# Side-chain substitutions in a minibinder against a Paenibacillus DUF2653 protein

The starting design was a 63-residue minibinder that laid two helices and a C-terminal loop against its target, a DUF2653 domain-containing protein from Paenibacillus. All structures were computed, and each effect on binding was judged from the modelled interface, with nothing measured.

Target sequence: MKIIFNEQDLIDSTCVFGASTYNEVIEDIQVELHHEEGKGITATLHATKSQKSYQLSEQDIIDAAAIYLETYHHFDPNQLVIQLYYEEETGFSAEIENH

Starting binder: QNYSFSELQEMYNAAFLRYFALRKSGEASEEEKREARERLHDLFEQMEEVARREGGRFPPGHQ

The two are predicted to dock like this:
């Protein structure tokens, strides 16, 4: 089975992850996804109320997507394979496969 | 019990951190991980219901 996360799905999952990880108010978080050659896909979380910024690695984004699925769809995390993509025309996305 | 959205988020954050730690641990049993996931799922559903009832945004991208 394959699940596709679009850019908004990645932003949402990363937002929930960041709110929980850094104890920030979820509705105050703004997520920017980045694509940098040699660094892969990363994110910056900006907590507007507290005026703090947090950097998330590609692995953090993958973990965020996995936990979001597990919370929402009851997926076993040990069986998910997640690949992140960036395309200039379509933006950020992820493919999630359950083995 | 009728928790506010912010109270539920605090409970969810604590459960999230616990599950994330168990997820990373090589020592956690499958039962511990399953129970932690069940707790997260239950809290997430409660947050969705409260947000829907009060006109809030949760999950953030589901408008």
């Amino acid at each position: 089975m394959k699940i596709i996360f679009n850019e908004q799905d990645l932003i949402d999952s990363t937002c929930v992850f960041g709110a929980s990880t850094y104890n920030e108010v979820i509705e105050d978080i703004q997520v920017e996804l980045h694509h940098e050659e040699g660094k892969g896909i990363t994110a910056t979380l900006h907590a507007t109320k507290s005026q703090k910024s947090y950097q998330l690695s590609e692995q953090d984004i993958i973990d965020a997507a996995a936990i979001y699925l597990e919370t929402y769809h009851h997926f076993d995390p040990n069986q998910l394979v997640i690949q992140l993509y960036y395309e200039e025309e379509t933006g950020f996305s992820a493919e999630i496969e359950n083995h | 019990q009728n928790y506010s959205f912010s109270e539920l988020q605090e409970m969810y954050n604590a459960a999230f951190l616990r599950y994330f730690a168990l997820r990373k641990s090589g020592e956690a049993s499958e039962e511990e991980k399953r129970e932690a996931r069940e707790r997260l799922h239950d809290l997430f559903e409660q947050m969705e219901e409260v947000a829907r009832r009060e006109g809030g945004r949760f999950p953030p991208g589901h408008q």

The binder's first helix placed F5 against target I26 and Y12 against target V16. Its F16 and F20 covered target F17 and I67, while R23 reached the target's acidic D63 and E70. From the second helix, F44 rested on target Y68, T71 and Y72. The closing loop ran past target I26 and C15 to D12.

## Round 1: Y12L, N13T and F58M

The first round combined three binder substitutions. Y12 had rested on target V16, N13 had hydrogen-bonded to target S20 and N23, and F58 had lain against target I26.

Predicted binding was far weaker, and the starting design remained the current lead. The variant could not be placed reliably on the target. Trading aromatic rings for aliphatic chains and shortening a polar side chain may each have removed support, but their effects could not be separated.

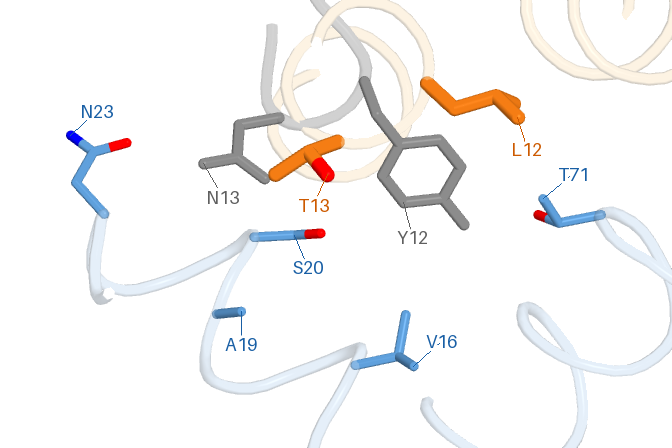
Binder N13T and Y12L near target V16, A19, S20, N23 and T71, with old side chains in gray, new ones in orange and target residues in blue. Throughout, dashed lines are the polar contacts of just the one model drawn; the description keeps to bonds found in a majority of the models.

## Round 2: R23N

Asparagine replaced binder R23, which had formed salt bridges with target D63 and E70 and leaned on I67.

The substitution weakened predicted binding and was dropped. No dependable bound arrangement emerged. Being short and neutral, asparagine probably could neither engage the carboxylates as arginine had nor cover the neighbouring isoleucine.

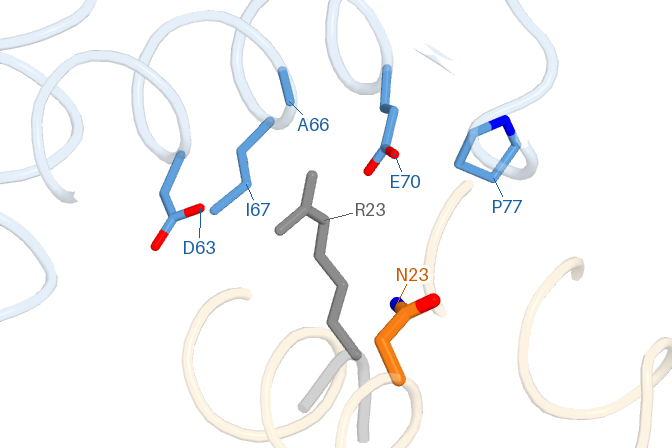
Binder R23N with target D63, A66, I67, E70 and P77.

## Round 3: N13R and G56R

Arginine was introduced at two binder positions. N13 had hydrogen-bonded to target S20 and N23, whereas G56, in the loop, had no lasting target contact.

Predicted binding was stronger, and the variant became the current lead. R13 lay along target S20 and N23 and kept a hydrogen bond to N23, while R56 formed a salt bridge with target E27. Binder Q9 also gained a hydrogen bond to the backbone of target I26. Long, positively charged side chains plausibly suited this acidic target, although neither arginine was tried alone.

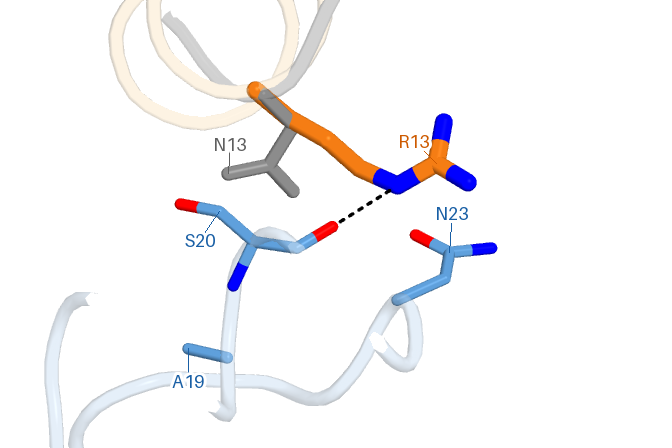
Binder N13R beside target A19, S20 and N23.

## Round 4: H62S

Near the binder's C terminus, serine replaced H62, which had only grazed target Q8 and D12.

This strengthened predicted binding, and H62S was carried forward. Serine made no persistent target contact, but binder P60 now met target D12, while binder F20 lost touch with target D63. A smaller residue may have helped indirectly by letting the loop settle.

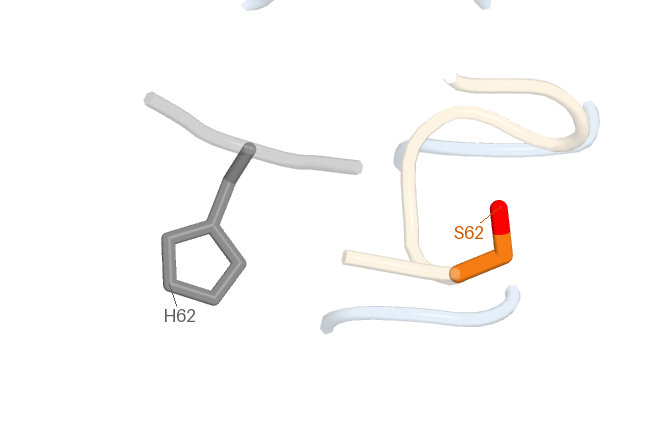
Binder H62S, with the old binder laid onto the new pose and no target residue close enough to draw.

## Round 5: F20Q and G61A

These substitutions altered the binder's first helix and loop. F20 had covered target F17 and I67, and the backbone of G61 had hydrogen-bonded to target D12.

The pair gave weaker predicted binding and was set aside. Q20 only brushed target F17 and T21. A61 rested on target Q8 and made its backbone hydrogen bond there, while binder P60 moved from target D12 to I26. Either the lost aromatic cover or the shifted loop could have been responsible.

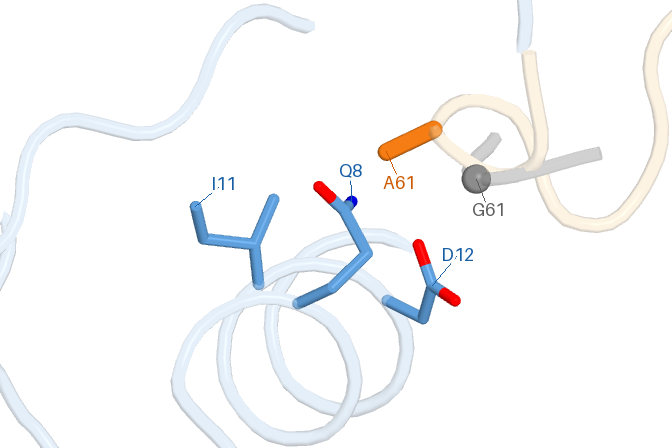
Binder G61A near target Q8, I11 and D12.

## Round 6: F44Y

F44Y added a hydroxyl to a binder ring that sat against target Y68 and Y72.

Predicted binding was essentially unchanged, so the current lead kept phenylalanine. Y44 preserved the aromatic contacts and hydrogen-bonded to target Y68, and binder F5 gained contact with target I26. The hydrogen bond may only have repaid the cost of taking the hydroxyl out of water.

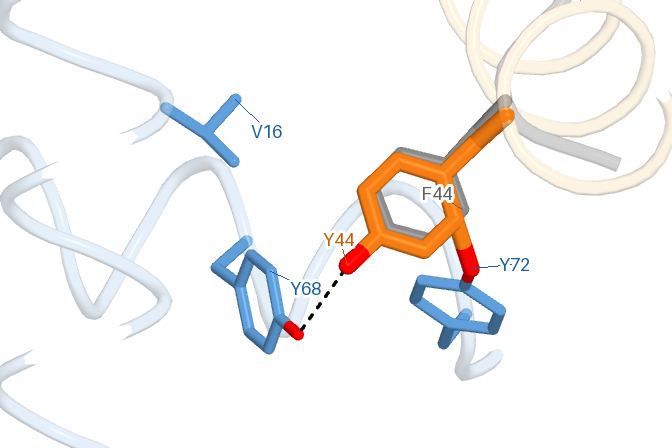
Binder F44Y with target V16, Y68 and Y72.

## Round 7: G61A

Alanine alone now replaced binder G61, whose backbone had hydrogen-bonded to target D12.

Weaker predicted binding followed, and the substitution was not kept. A61 merely skimmed target Q8 and D12. Binder P60 left target D12 for I26 and made a backbone hydrogen bond to Q8, while binder R56 no longer lay against target E27. In this version of the binder, the added methyl group seemed to disturb the seating of the loop.

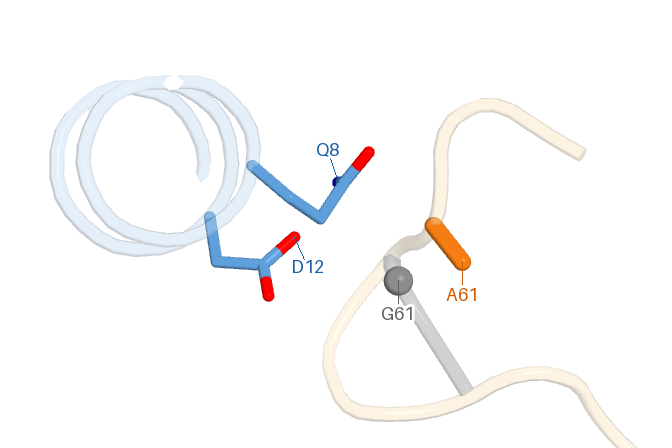
Binder G61A beside target Q8 and D12.

## Round 8: K33L

Leucine replaced K33, a residue of the binder's second helix with no regular partner on the target.

Predicted binding was weaker, so lysine stayed. L33 also made no sustained contact, yet binder Q9 lost its hydrogen bond to the target I26 backbone, and binder R23 and L40 drew away from target I67 and T71, respectively. Binder Y19 gained packing against target E70, as did binder F44 against target T71. A shift of the helices was possible, but the contacts did not show how leucine would cause one.

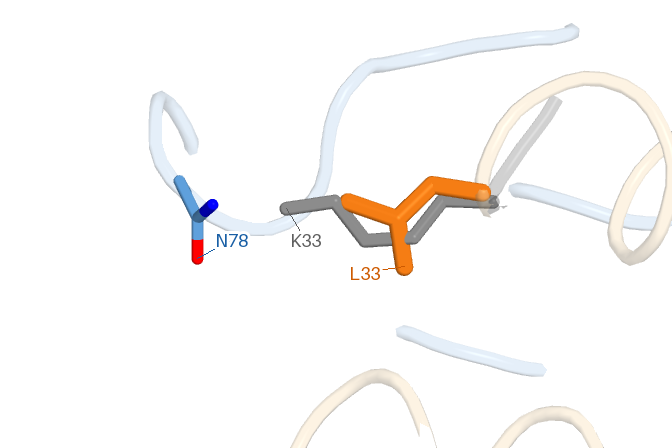
Binder K33L with target N78.

## Round 9: F16I

Binder F16, set among target F17, S20 and I67 in the middle of the interface, became isoleucine.

The variant was predicted to bind far more weakly and was discarded. Its position on the target was uncertain. Isoleucine is hydrophobic too, but its shorter, branched shape probably could not fill the space occupied by the flat ring.

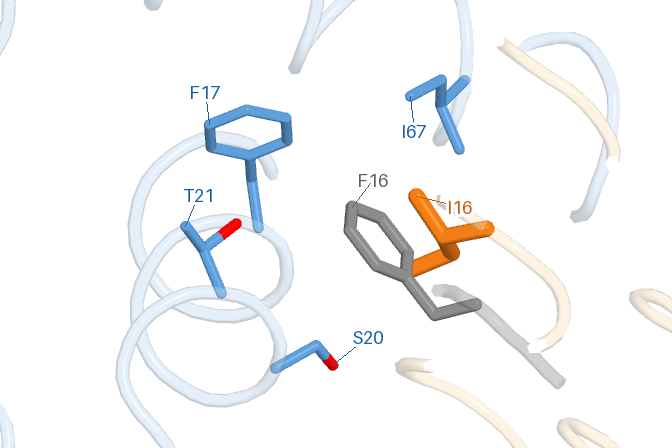
Binder F16I among target F17, S20, T21 and I67.

## Round 10: F44Y and G61A

Two earlier binder substitutions were combined. F44 had contacted target Y68 and Y72, and G61 had made its backbone hydrogen bond to target D12.

Together they weakened predicted binding, leaving the current lead in place. Y44 again hydrogen-bonded to target Y68, but A61 made only glancing contact with target Q8 and D12, and binder P60 lost D12. The separate results of rounds 6 and 7 pointed to alanine as the likelier cause.

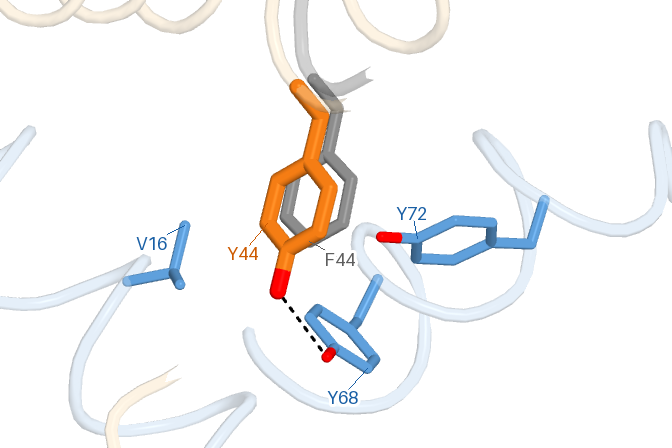
Binder F44Y near target V16, Y68 and Y72.

## Round 11: F20Q, E38D and G61A

This round added E38D to the pair from round 5. Binder E38 had no stable target contact, F20 had covered target F17 and I67, and G61 had hydrogen-bonded to target D12.

Predicted binding was weaker, and none of the three was retained. Each new residue made only marginal contact: Q20 with target F17 and I67, D38 with target H74, and A61 with target Q8, I11 and D12. Binder R37 parted from target P77, and binder P60 from target D12. The loop shift may again have contributed, while the effect of E38D remained unresolved.

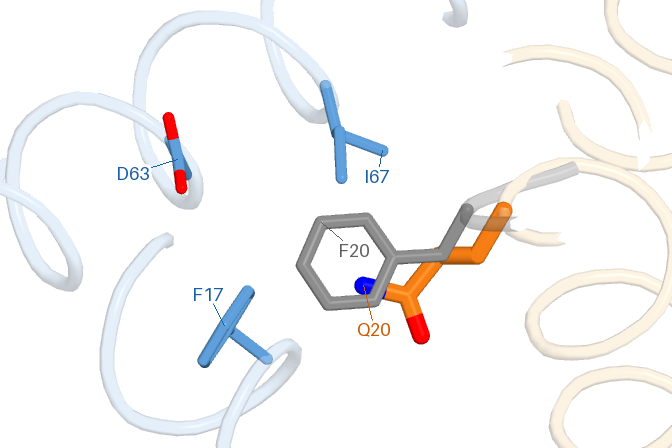
Binder F20Q with target F17, D63 and I67.

## Round 12: A14I

Isoleucine replaced A14, which lay in the binder's first helix without consistently touching the target.

Predicted binding grew stronger, and A14I joined the current lead. I14 did not engage the target either. Binder R13 lost a hydrogen bond to the target S20 backbone, and binder H41 lost contact with target Y72, so the contacts did not explain the gain. Better packing within the binder was one possibility.

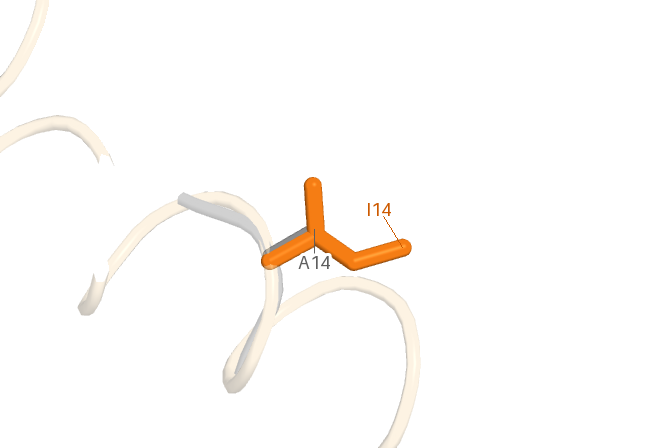
Binder A14I, with no target residue near enough to draw.

## Round 13: F20Q and G61A

The pair was tried again with I14 present. Binder F20 had rested on target F17, D63 and I67, and G61 had hydrogen-bonded to target D12.

The result was weaker predicted binding, and the current lead stood. Q20 retained only target I67. A61 touched target Q8 and this time kept the backbone hydrogen bond to D12, although binder P60 again lost its contact there. Breaking that hydrogen bond therefore could not explain every setback involving alanine.

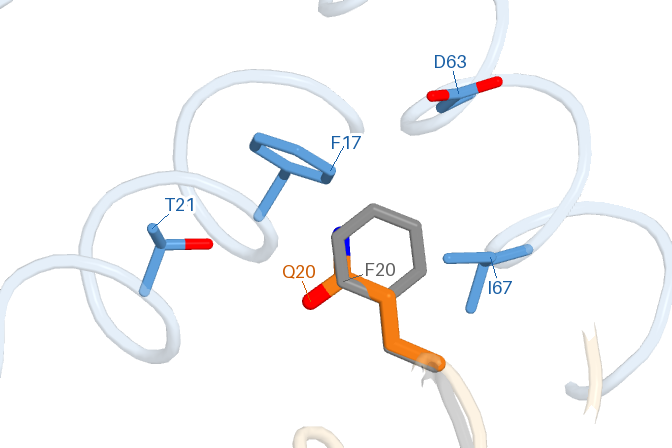
Binder F20Q near target F17, T21, D63 and I67.

## Round 14: F44Y, E54R and G61A

E54R was combined with the pair from round 10. Binder E54, at the end of the second helix, had no lasting target contact. F44 had lain against target Y68 and Y72, and G61 had hydrogen-bonded to target D12.

Predicted binding was stronger, and all three substitutions entered the current lead. Y44 hydrogen-bonded to target Y68, while R54 found no steady partner. A61 rested on target C15 and made a backbone hydrogen bond to Q8. Binder P60 left target D12 and C15, but binder R57 now lay against target Q8 and formed a salt bridge with D12, and binder F5 reached target E27.

Since the pair had fared poorly without E54R, the charge reversal may have favored a loop arrangement that accommodated alanine. However, round 10 also lacked I14, so the comparison did not isolate E54R.

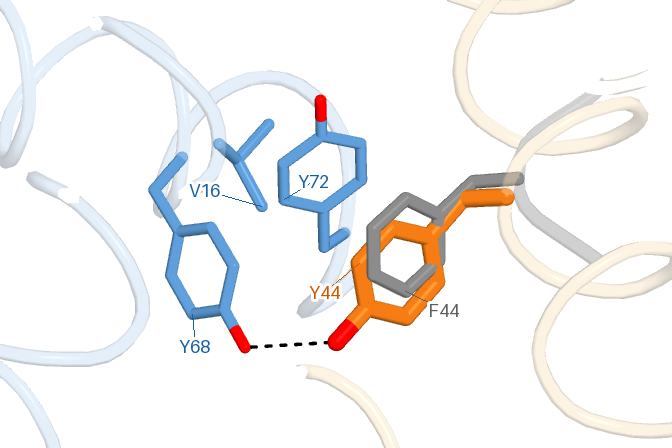
Binder F44Y beside target V16, Y68 and Y72.

## Round 15: L40S

Serine replaced L40 of the binder's second helix, which had made only slight contact with target T71.

Predicted binding became far weaker, and leucine was retained. No reliable bound pose was found. The loss seemed too large for so light a contact, suggesting that leucine supported the binder's own helical packing in a way that a small polar residue could not.

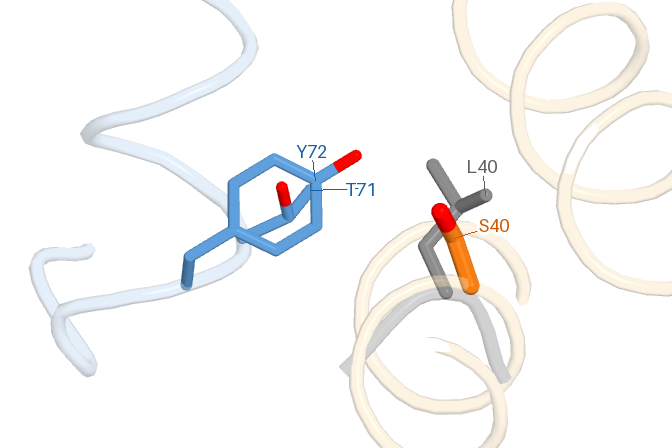
Binder L40S near target T71 and Y72, with the variant laid onto the earlier design's pose.

## Round 16: Q9H

Histidine replaced binder Q9, which had hydrogen-bonded to the backbone of target E24 and I26 while lying against V25 and I26.

Far weaker predicted binding ruled out the substitution. H9 touched target A19 and I26, but the backbone hydrogen bonds were gone. Glutamine's flexible amide can donate and accept at once, and the rigid imidazole probably could not reproduce its geometry.

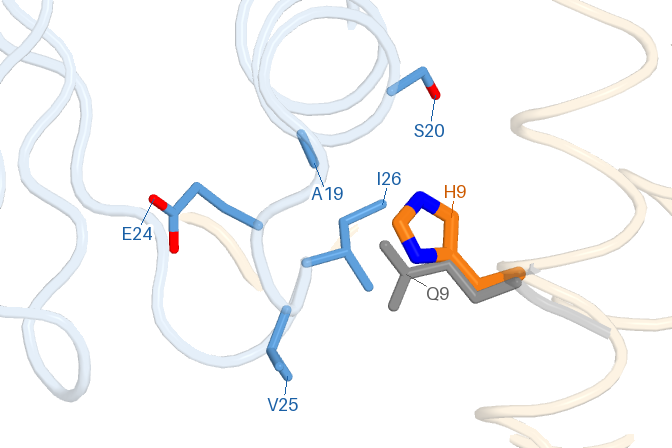
Binder Q9H with target A19, S20, E24, V25 and I26.

## Round 17: F20Q

Glutamine was now tried by itself in place of binder F20, which had covered target F17 and I67.

Predicted binding stayed about the same, and the current lead kept F20. Q20 only grazed target F17, so the ring appeared dispensable in this background. That hinted that G61A had been the larger burden in rounds 5, 11 and 13, although those rounds began from different leads.

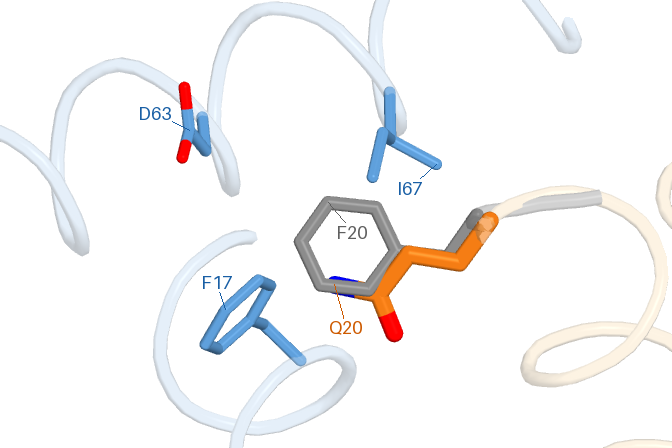
Binder F20Q beside target F17, D63 and I67.

## Round 18: L40M and P60I

Two nonpolar binder residues were exchanged. L40 had lightly touched target T71, and P60 had rested on target I26 and E27.

Predicted binding was far weaker, and neither substitution was kept. M40 skimmed target I67 and T71, while I60 sat against target C15. Binder F5 lost target I26, and binder A61 lost its backbone hydrogen bond to target Q8. Removing proline may have loosened the loop, and methionine may have fitted the binder's interior less well than leucine, but the two effects were not separated.

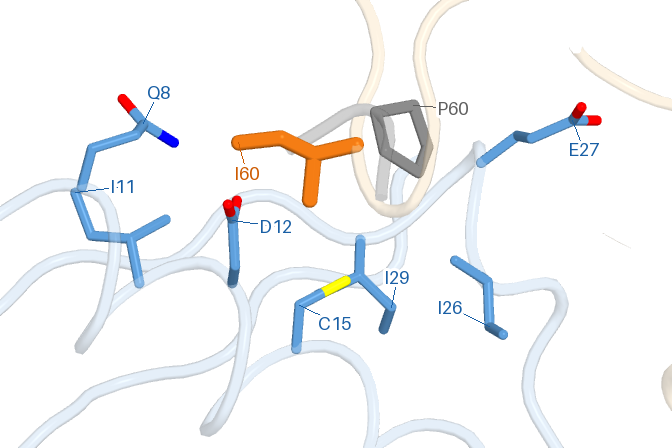
Binder P60I with target Q8, I11, D12, C15, I26, E27 and I29.

## The final design

The best design overall came from round 14. It carried N13R, A14I, F44Y, E54R, G56R, G61A and H62S. Its predicted binding was far stronger than that of the starting design, and its interface was modelled with confidence.

Final binder: QNYSFSELQEMYRIAFLRYFALRKSGEASEEEKREARERLHDLYEQMEEVARRRGRRFPPASQ

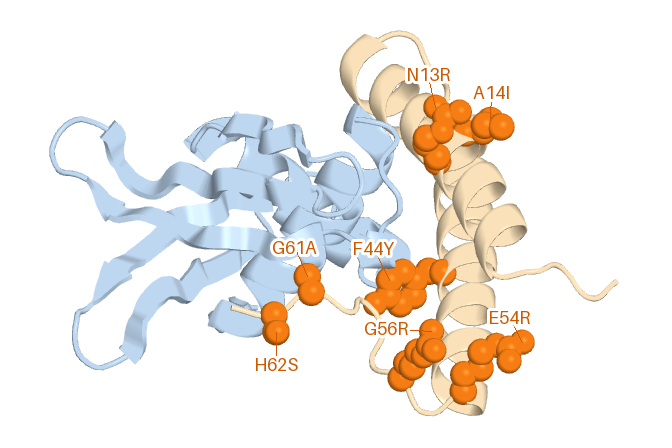
The whole final complex, with the target in pale blue, the binder in pale orange and side chains that differ from the start as orange spheres.

## What this target wants from a binder

Along the binder's first helix, the predictions favored glutamine at position 9 to pair with the backbone of target E24 and I26, an aromatic ring at 16 against target F17, S20 and I67, and a long basic side chain at 23 to reach target E70. Histidine, isoleucine and asparagine, respectively, weakened predicted binding there. Binder F5, Y12 and F58 supplied aromatic cover for target I26 and V16, though none was tested alone. Position 20 tolerated glutamine in the final background, and position 44 accepted either phenylalanine or tyrosine against target Y68 and Y72.

The favored designs also carried arginine at binder positions 13, 54 and 56, each introduced alongside other changes. Isoleucine at 14 and serine at 62 each strengthened predicted binding without lasting target contact. In the best modelled loop, binder R57 paired with target D12 and binder P60 covered target I26 and E27. Alanine at 61 was carried forward only together with Y44 and R54, and otherwise glycine was preferred.

The predictions argued against replacing binder K33 with leucine, shrinking L40 to serine, combining L40M with P60I, or making Y12L, N13T and F58M together. They also favored caution with residues that scarcely touched the target, since these could matter as much as those at the centre of the interface.